Biochemist: The target is a glutaredoxin family protein from Chloroflexota: MMQVTLYSKPGCMLCDELKAILTELQAELDELELTINERNIEADAEDFARYRYLIPVLDLEEGGLLYPPHTWATVRNALIAAHRQAS

The starting binder is a nanobody, numbered sequentially along its chain: QVQLVESGGGSVQAGGSLRLSCAASGQTDDILTMGWFRQAPGKEREGVAALLIYYGITYYADSVKGRFTVSLDNAKNTVYLQMNSLKPEDTALYYCAASHAAYAPGLTEGYYDYWGQGTQVTVSA

The two are predicted to dock like this:
């Protein structure tokens, strides 16, 4: 099981696009058993201070952070690399 | 496709300085992260420095903070590693690496798409 966190906020179009990419990759890379946790940065002062100018940010836990811009290819490669590192 | 060529390696006495260069060619417009890695004899390759090009943010391994500086010359598609106050433990084969993604902190080799062939740095006591 692999967990990632999507830092986002309501009304963020790029965040919605990354979520769609993640949902497609969750189905394609089913061997990862990917769990996508979404966090609204406006609900936490520390998250807001850290990410307000950077969202959408993908937190790969020990794999680090993936900052914009995001594409299907870069997100796919980041998930695979993070999985290999955690193994 | 991107090609990376390192240069600037050599031998220096402890306390000295060297500047490594990494010239990037090919489809470089989509490169978002450049990194420097090193491999000492008998050890695994480790991240040394990284530059997130779009954001201008730099990261360094603890062992080199304050001594090494990574920088970029966009006009020449060249990234540099300025190495000051060199120690014998800095002796290693130094590699340049590049990624299509903006990884933070960029010190993990598995996230890089392209690699140079390496340039040797030897620091004598």
């Amino acid at each position: 099981m692999m967990q990632v966190t999507l830092y986002s906020k309501p009304g963020c179009m790029l965040c919605d696009e990354l979520k769609a990419i993640l949902t497609e990759l969750q189905a394609e890379l089913d061997e990862l058993e990917l769990t996508i946790n979404e966090r609204n940065i406006e609900a936490d002062a520390e998250d807001f201070a850290r990410y307000r100018y950077l969202i959408p940010v993908l937190d790969l836990e020990e794999g680090g952070l993936l900052y914009p811009p995001h594409t299907w290819a870069t997100v796919r490669n980041a998930l695979i690399a993070a999985h290999r590192q955690a193994s | 496709q991107v090609q990376l060529v390192e240069s600037g390696g050599g031998s220096v006495q402890a306390g000295g300085s060297l500047r490594l260069s990494c010239a990037a060619s090919g489809q470089t417009d989509d490169i978002l992260t450049m990194g420097w890695f090193r491999q000492a004899p008998g050890k695994e390759r480790e991240g040394v420095a990284a530059l997130l090009i779009y954001y201008g943010i730099t990261y360094y391994a603890d062992s080199v903070k304050g001594r090494f500086t990574v920088s970029l010359d966009n006009a020449k598609n060249t990234v540099y590693l300025q190495m000051n106050s060199l120690k014998p433990e800095d002796t290693a084969l130094y590699y340049c690496a590049a990624s299509h993604a903006a990884y933070a902190p960029g010190l993990t080799e598995g996230y890089y798409d392209y690699w140079g062939q390496g340039t040797q740095v030897t620091v004598s006591a």

Structural biologist: All structures and binding effects here are computed predictions, not experimental measurements.

Biochemist: In the binder's CDR2, Y55 contacts target L54, Y67 and P68, and hydrogen-bonds to the P68 backbone. Should we expect Y to L at position 55 to improve binding?

Structural biologist: No, expect no meaningful change, so the start remains the running best. Leucine keeps only the Y67 contact, suggesting the others are dispensable here.

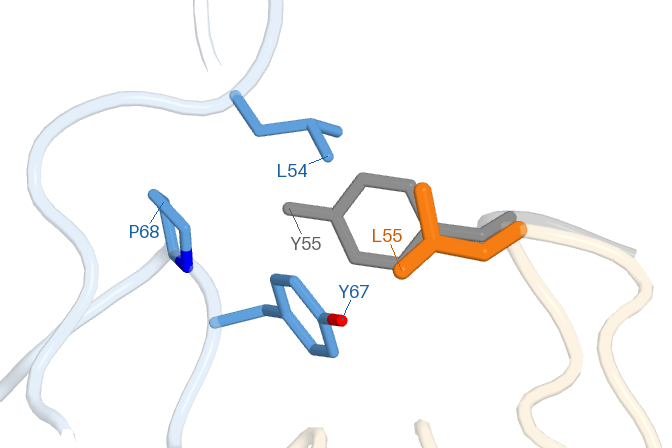
Y to L at position 55, with the old side chain gray, the new one orange, and target L54, Y67 and P68 blue. In every panel, a dashed line is a polar contact in that particular model; the description keeps to bonds found in a majority of the models.

Biochemist: In CDR3, Y103 rests against target L66 and A78. Does Y to R at position 103 cost us anything?

Structural biologist: Yes, predicted binding falls. The mutant cannot be placed reliably, but a charge probably suits this nonpolar patch poorly.

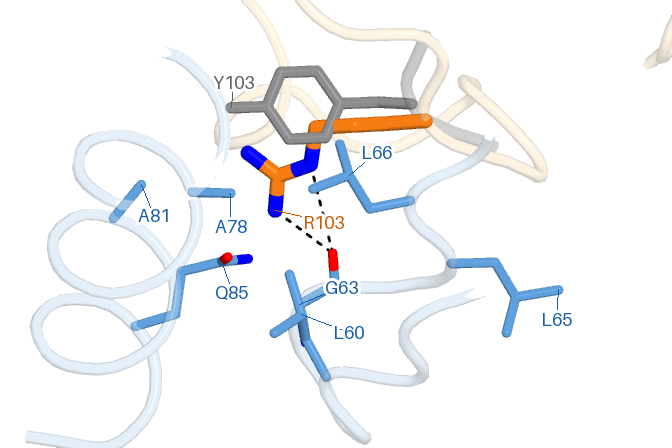
Y to R at position 103, with target residues including L66 and A78.

Biochemist: Binder A104 contacts target Y67 and shares a backbone hydrogen bond with L65, while binder T108 grazes target Q85. Does combining A to P at position 104 with T to G at position 108 sacrifice strength?

Structural biologist: Yes, predicted strength drops, and the binding geometry is uncertain. Proline lacks a backbone NH and might disrupt the L65 pairing, though either substitution could be responsible.

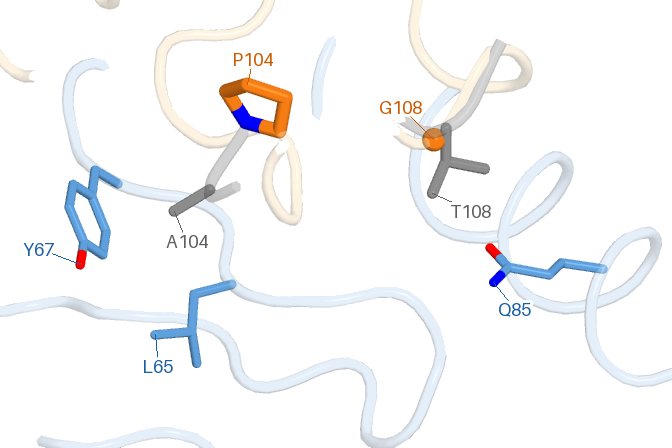
A to P at position 104 and T to G at position 108, overlaid on the earlier pose, with target L65, Y67 and Q85.

Biochemist: Back at the tyrosine touching target L54, Y67 and P68, does Y to I at position 55 strengthen or weaken binding?

Structural biologist: Neither; predicted binding stays about the same. Like leucine, isoleucine touches only Y67, so nonpolar contact there may suffice.

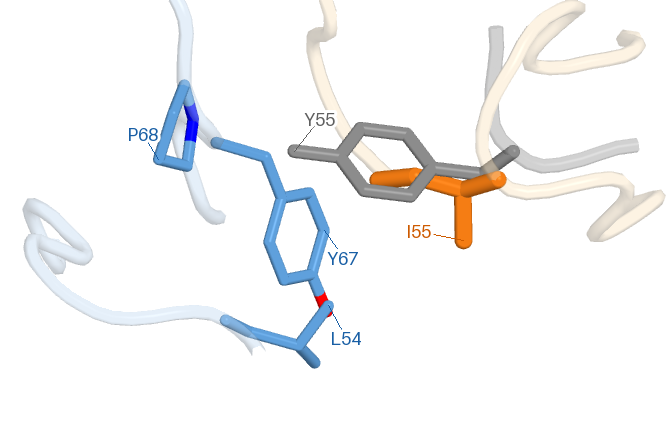
Y to I at position 55, with target L54, Y67 and P68.

Biochemist: In CDR3, A101 sits against target T74. Should we expect A to L at position 101 to help?

Structural biologist: No, expect a decline. No dependable arrangement emerges, but leucine may be too bulky here.

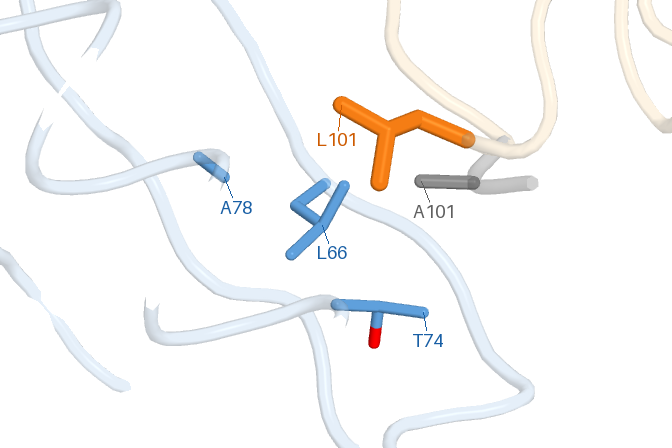
A to L at position 101, with target L66, T74 and A78.

Biochemist: Binder A102 lies against target Y67, and their backbones hydrogen-bond. Does A to I at position 102 cost us binding?

Structural biologist: Yes, a loss is predicted. The new contacts are uncertain; a larger side chain could hold the backbones apart.

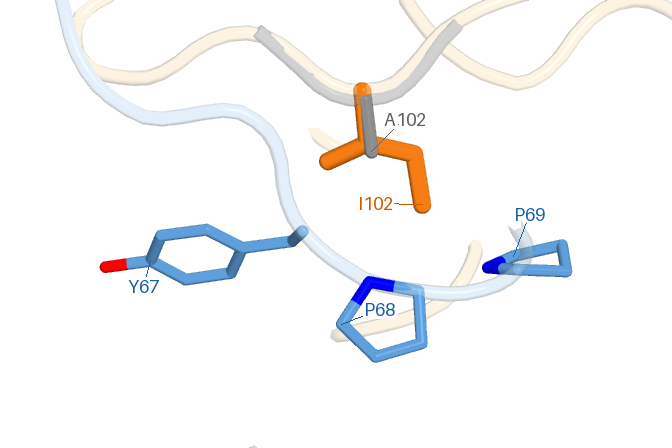
A to I at position 102, with target Y67, P68 and P69.

Biochemist: In CDR2, Y59 only brushes target Y67. Does Y to L at position 59 sacrifice strength?

Structural biologist: Yes, modelled binding weakens, with no trustworthy placement. So faint a contact doesn't explain the loss.

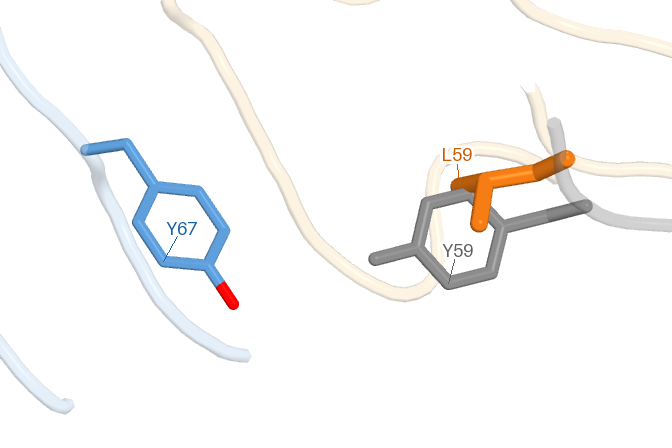
Y to L at position 59, with target Y67.

Biochemist: At the alanine paired with target Y67, does A to L at position 102 strengthen or weaken binding?

Structural biologist: It is predicted to weaken it, again leaving the geometry unresolved. Leucine and isoleucine both fare worse, which suggests a size limit.

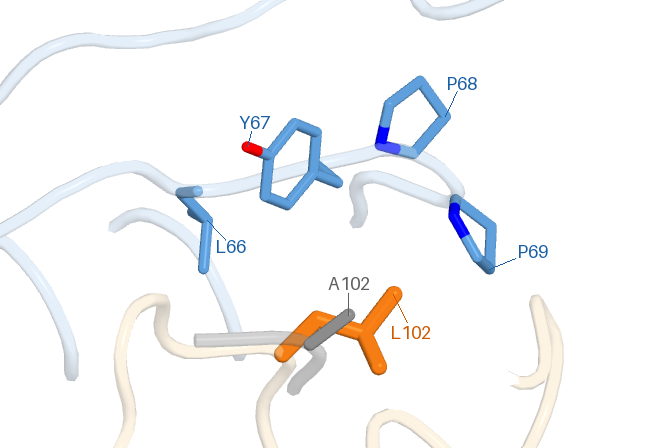
A to L at position 102, with target L66, Y67, P68 and P69.

Biochemist: Binder Y55 and A102 both touch target Y67. Should we expect improvement from Y to L at position 55 plus A to I at position 102?

Structural biologist: No, expect a decline, with neither residue reliably located. Isoleucine is the likelier cause, since it hurts alone and the leucine doesn't. The start is still the running best.

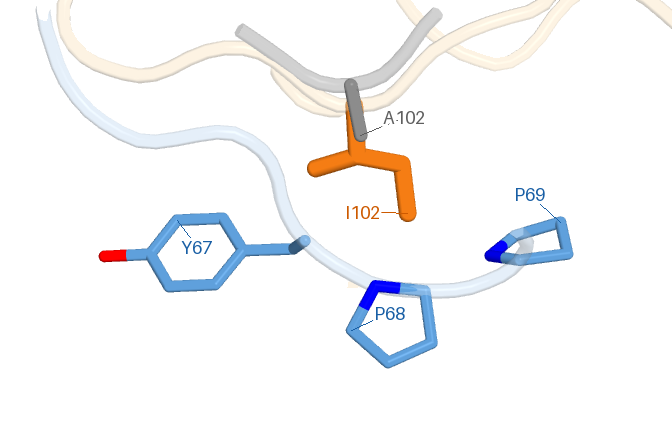
A to I at position 102, with target Y67, P68 and P69.

Biochemist: Binder A104 pairs with the target's L65 backbone and touches Y67. Does A to Y at position 104 cost anything?

Structural biologist: No, it gains predicted binding and becomes the running best. Tyrosine keeps both interactions and also packs against L65, probably burying more nonpolar surface.

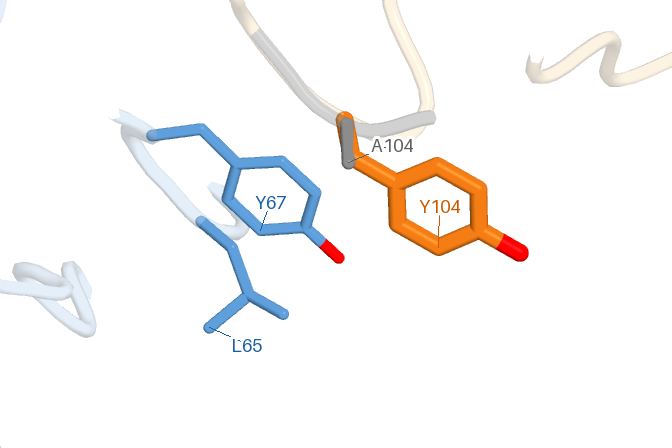
A to Y at position 104, with target L65 and Y67.

Biochemist: That tyrosine now spans target L65 and Y67. Does Y to W at position 104 sacrifice strength?

Structural biologist: Yes, computed strength falls, so tyrosine stays. Local contacts persist, but binder Y111 loses its hydrogen bond to target Q85; perhaps the larger ring shifts CDR3.

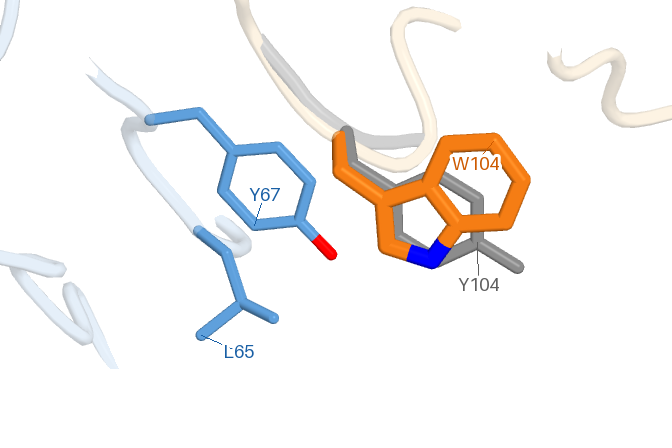
Y to W at position 104, with target L65 and Y67.

Biochemist: For the alanine against target T74, does A to S at position 101 strengthen or weaken binding?

Structural biologist: Weaker binding is predicted. Serine only skims target L66 and T74, and its hydroxyl may shed water without gaining a partner.

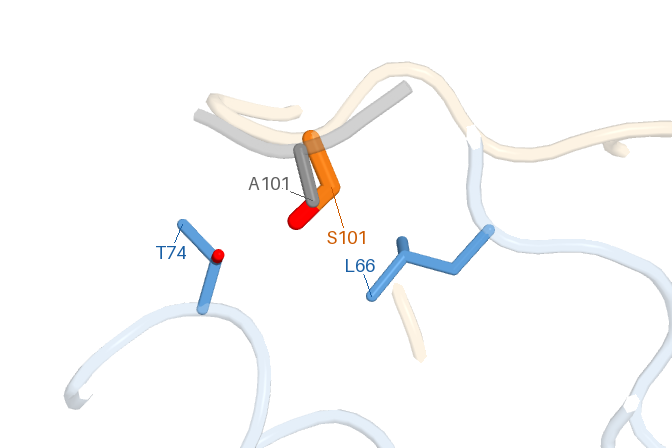
A to S at position 101, with target L66 and T74.

Biochemist: Binder Y103 touches target L66 and A78. Also in CDR3, Y111 contacts target G63, A81 and A82, hydrogen-bonding to Q85 and the G63 backbone. Should we expect Y to I at position 103 with Y to F at position 111 to improve things?

Structural biologist: Yes, a large improvement is expected, and both enter the running best. I103 keeps the L66 contact. F111 loses the hydrogen bonds but adds target L60 and A78 to its packing, while binder T108 settles against Q85. The pair may fit the nonpolar surface between strand and helix better, though this mutant cannot apportion credit.

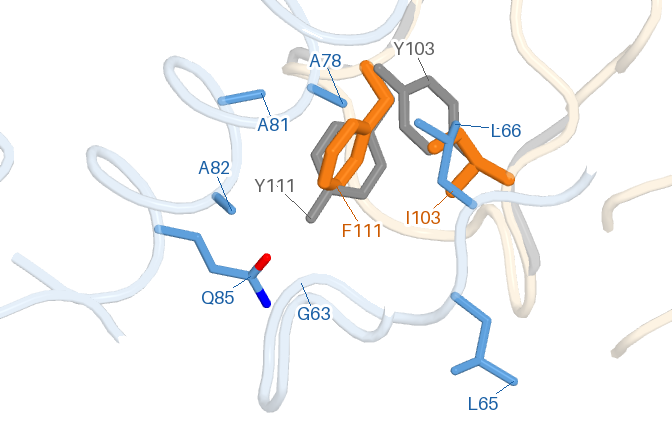
Y to I at position 103 and Y to F at position 111, with target residues including G63, L66, A78, A81 and A82.

Biochemist: In CDR2, I57 scarcely reaches target Y67. Does I to F at position 57 cost us binding?

Structural biologist: No, predicted binding improves, and F57 joins the running best. It packs against Y67, plausibly because its ring reaches farther.

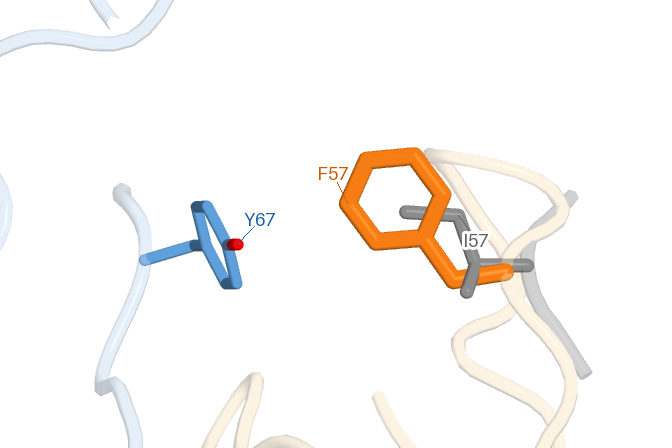
I to F at position 57, with target Y67.

Biochemist: With that ring on target Y67, does F to V at position 57 sacrifice strength?

Structural biologist: Yes, expected strength drops. Valine makes no consistent target contact, supporting the idea that reach matters.

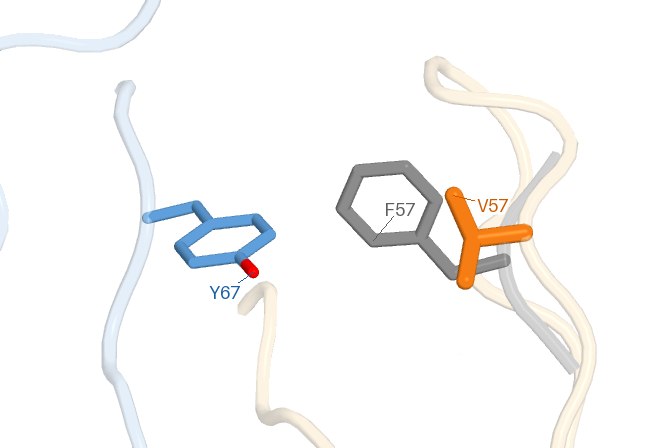
F to V at position 57, with target Y67.

Biochemist: Binder I103 leans on target L66. Does I to Y at position 103 strengthen or weaken binding?

Structural biologist: It is predicted to weaken it greatly. Yet tyrosine touches L66 and A78 and hydrogen-bonds to the A78 backbone, while binder A101 regains target T74. These contacts don't explain the drop, but the reversal shows that isoleucine matters in this background.

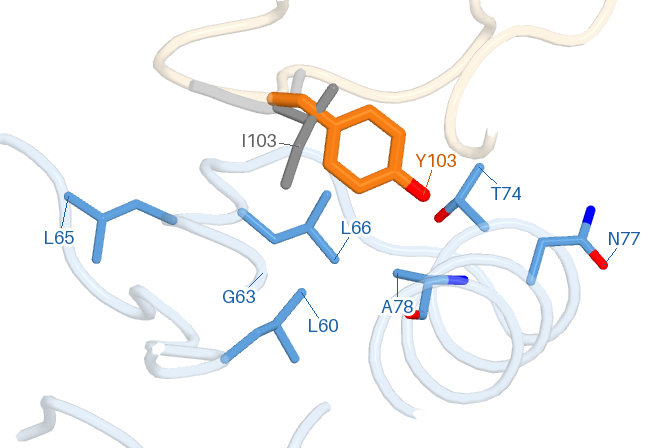
I to Y at position 103, with target residues including L66, T74 and A78.

Biochemist: In CDR2, L52 contacts target Y67. Should we expect a gain from L to F at position 52?

Structural biologist: No, expect a steep decline. F52 holds no stable target contact, binder F111 loses target L60, and binder I103 picks up target L65. The ring may fit poorly and shift the interface.

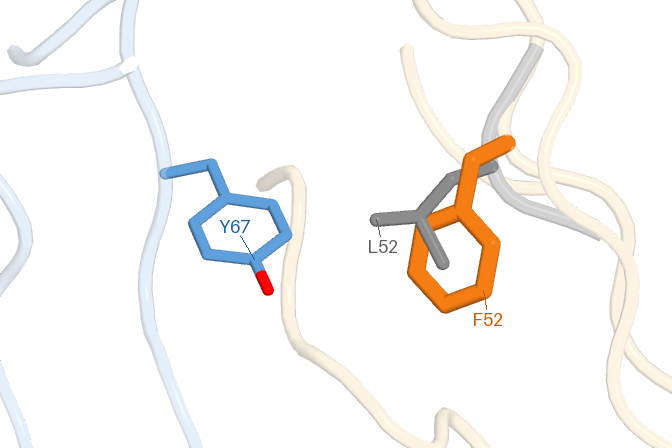
L to F at position 52, with target Y67.

Biochemist: Binder Y55 still engages target L54, Y67 and P68, while Y104 now touches Y67 and pairs with the L65 backbone. Does Y to D at position 55 with Y to A at position 104 cost anything?

Structural biologist: Yes, predicted binding falls sharply. D55 merely grazes L54, A104 keeps only its backbone bond, and binder F57 loses Y67. Uncovering Y67 probably hurts, though the substitutions' shares are unclear.

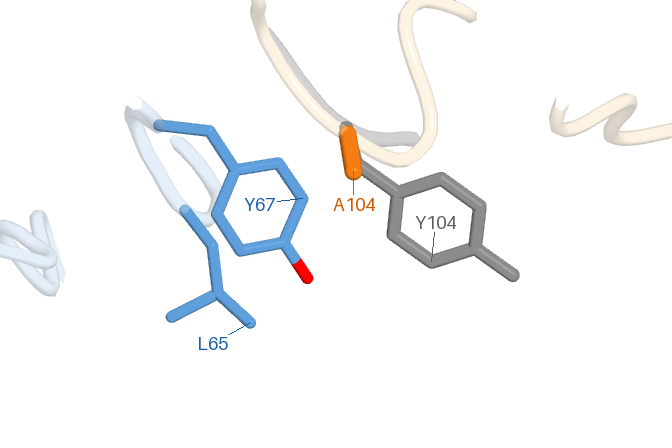
Y to A at position 104, with target L65 and Y67.

Biochemist: Which design is best overall?

Structural biologist: The one carrying F57, I103, Y104 and F111, with a confidently modelled interface and far better predicted binding than the start: QVQLVESGGGSVQAGGSLRLSCAASGQTDDILTMGWFRQAPGKEREGVAALLIYYGFTYYADSVKGRFTVSLDNAKNTVYLQMNSLKPEDTALYYCAASHAAIYPGLTEGFYDYWGQGTQVTVSA

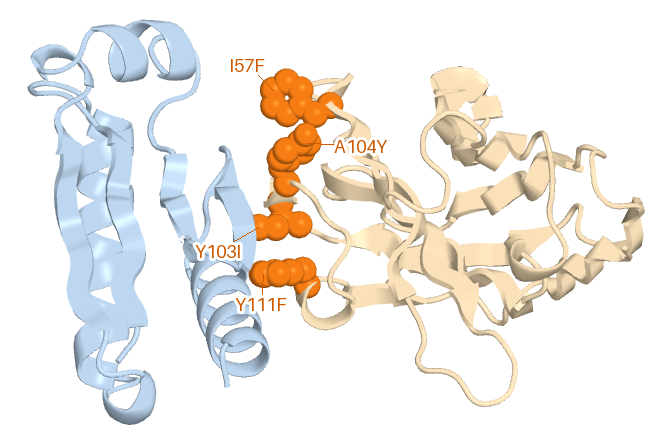
The final complex, with the target pale blue, the binder pale orange and side chains that differ from the start as orange spheres.

Biochemist: What does this target want from a binder?

Structural biologist: The predictions favor surrounding target Y67 with nonpolar and aromatic side chains: leucine at binder position 52, phenylalanine at 57 and tyrosine at 104. Position 55 accepts tyrosine, leucine or isoleucine, at least in the starting design, and binder L32 covers target P69. Binder positions 102 and 104 pair with the backbone of the target's strand, while I103 meets target L66 and F111 bridges to the helix.

They disfavor bulk at 101 or 102, serine at 101, arginine or tyrosine at 103, phenylalanine at 52, valine at 57, leucine at 59 and tryptophan at 104. Overall, they favor intact backbone pairing and well-sized nonpolar packing over extra side-chain hydrogen bonds.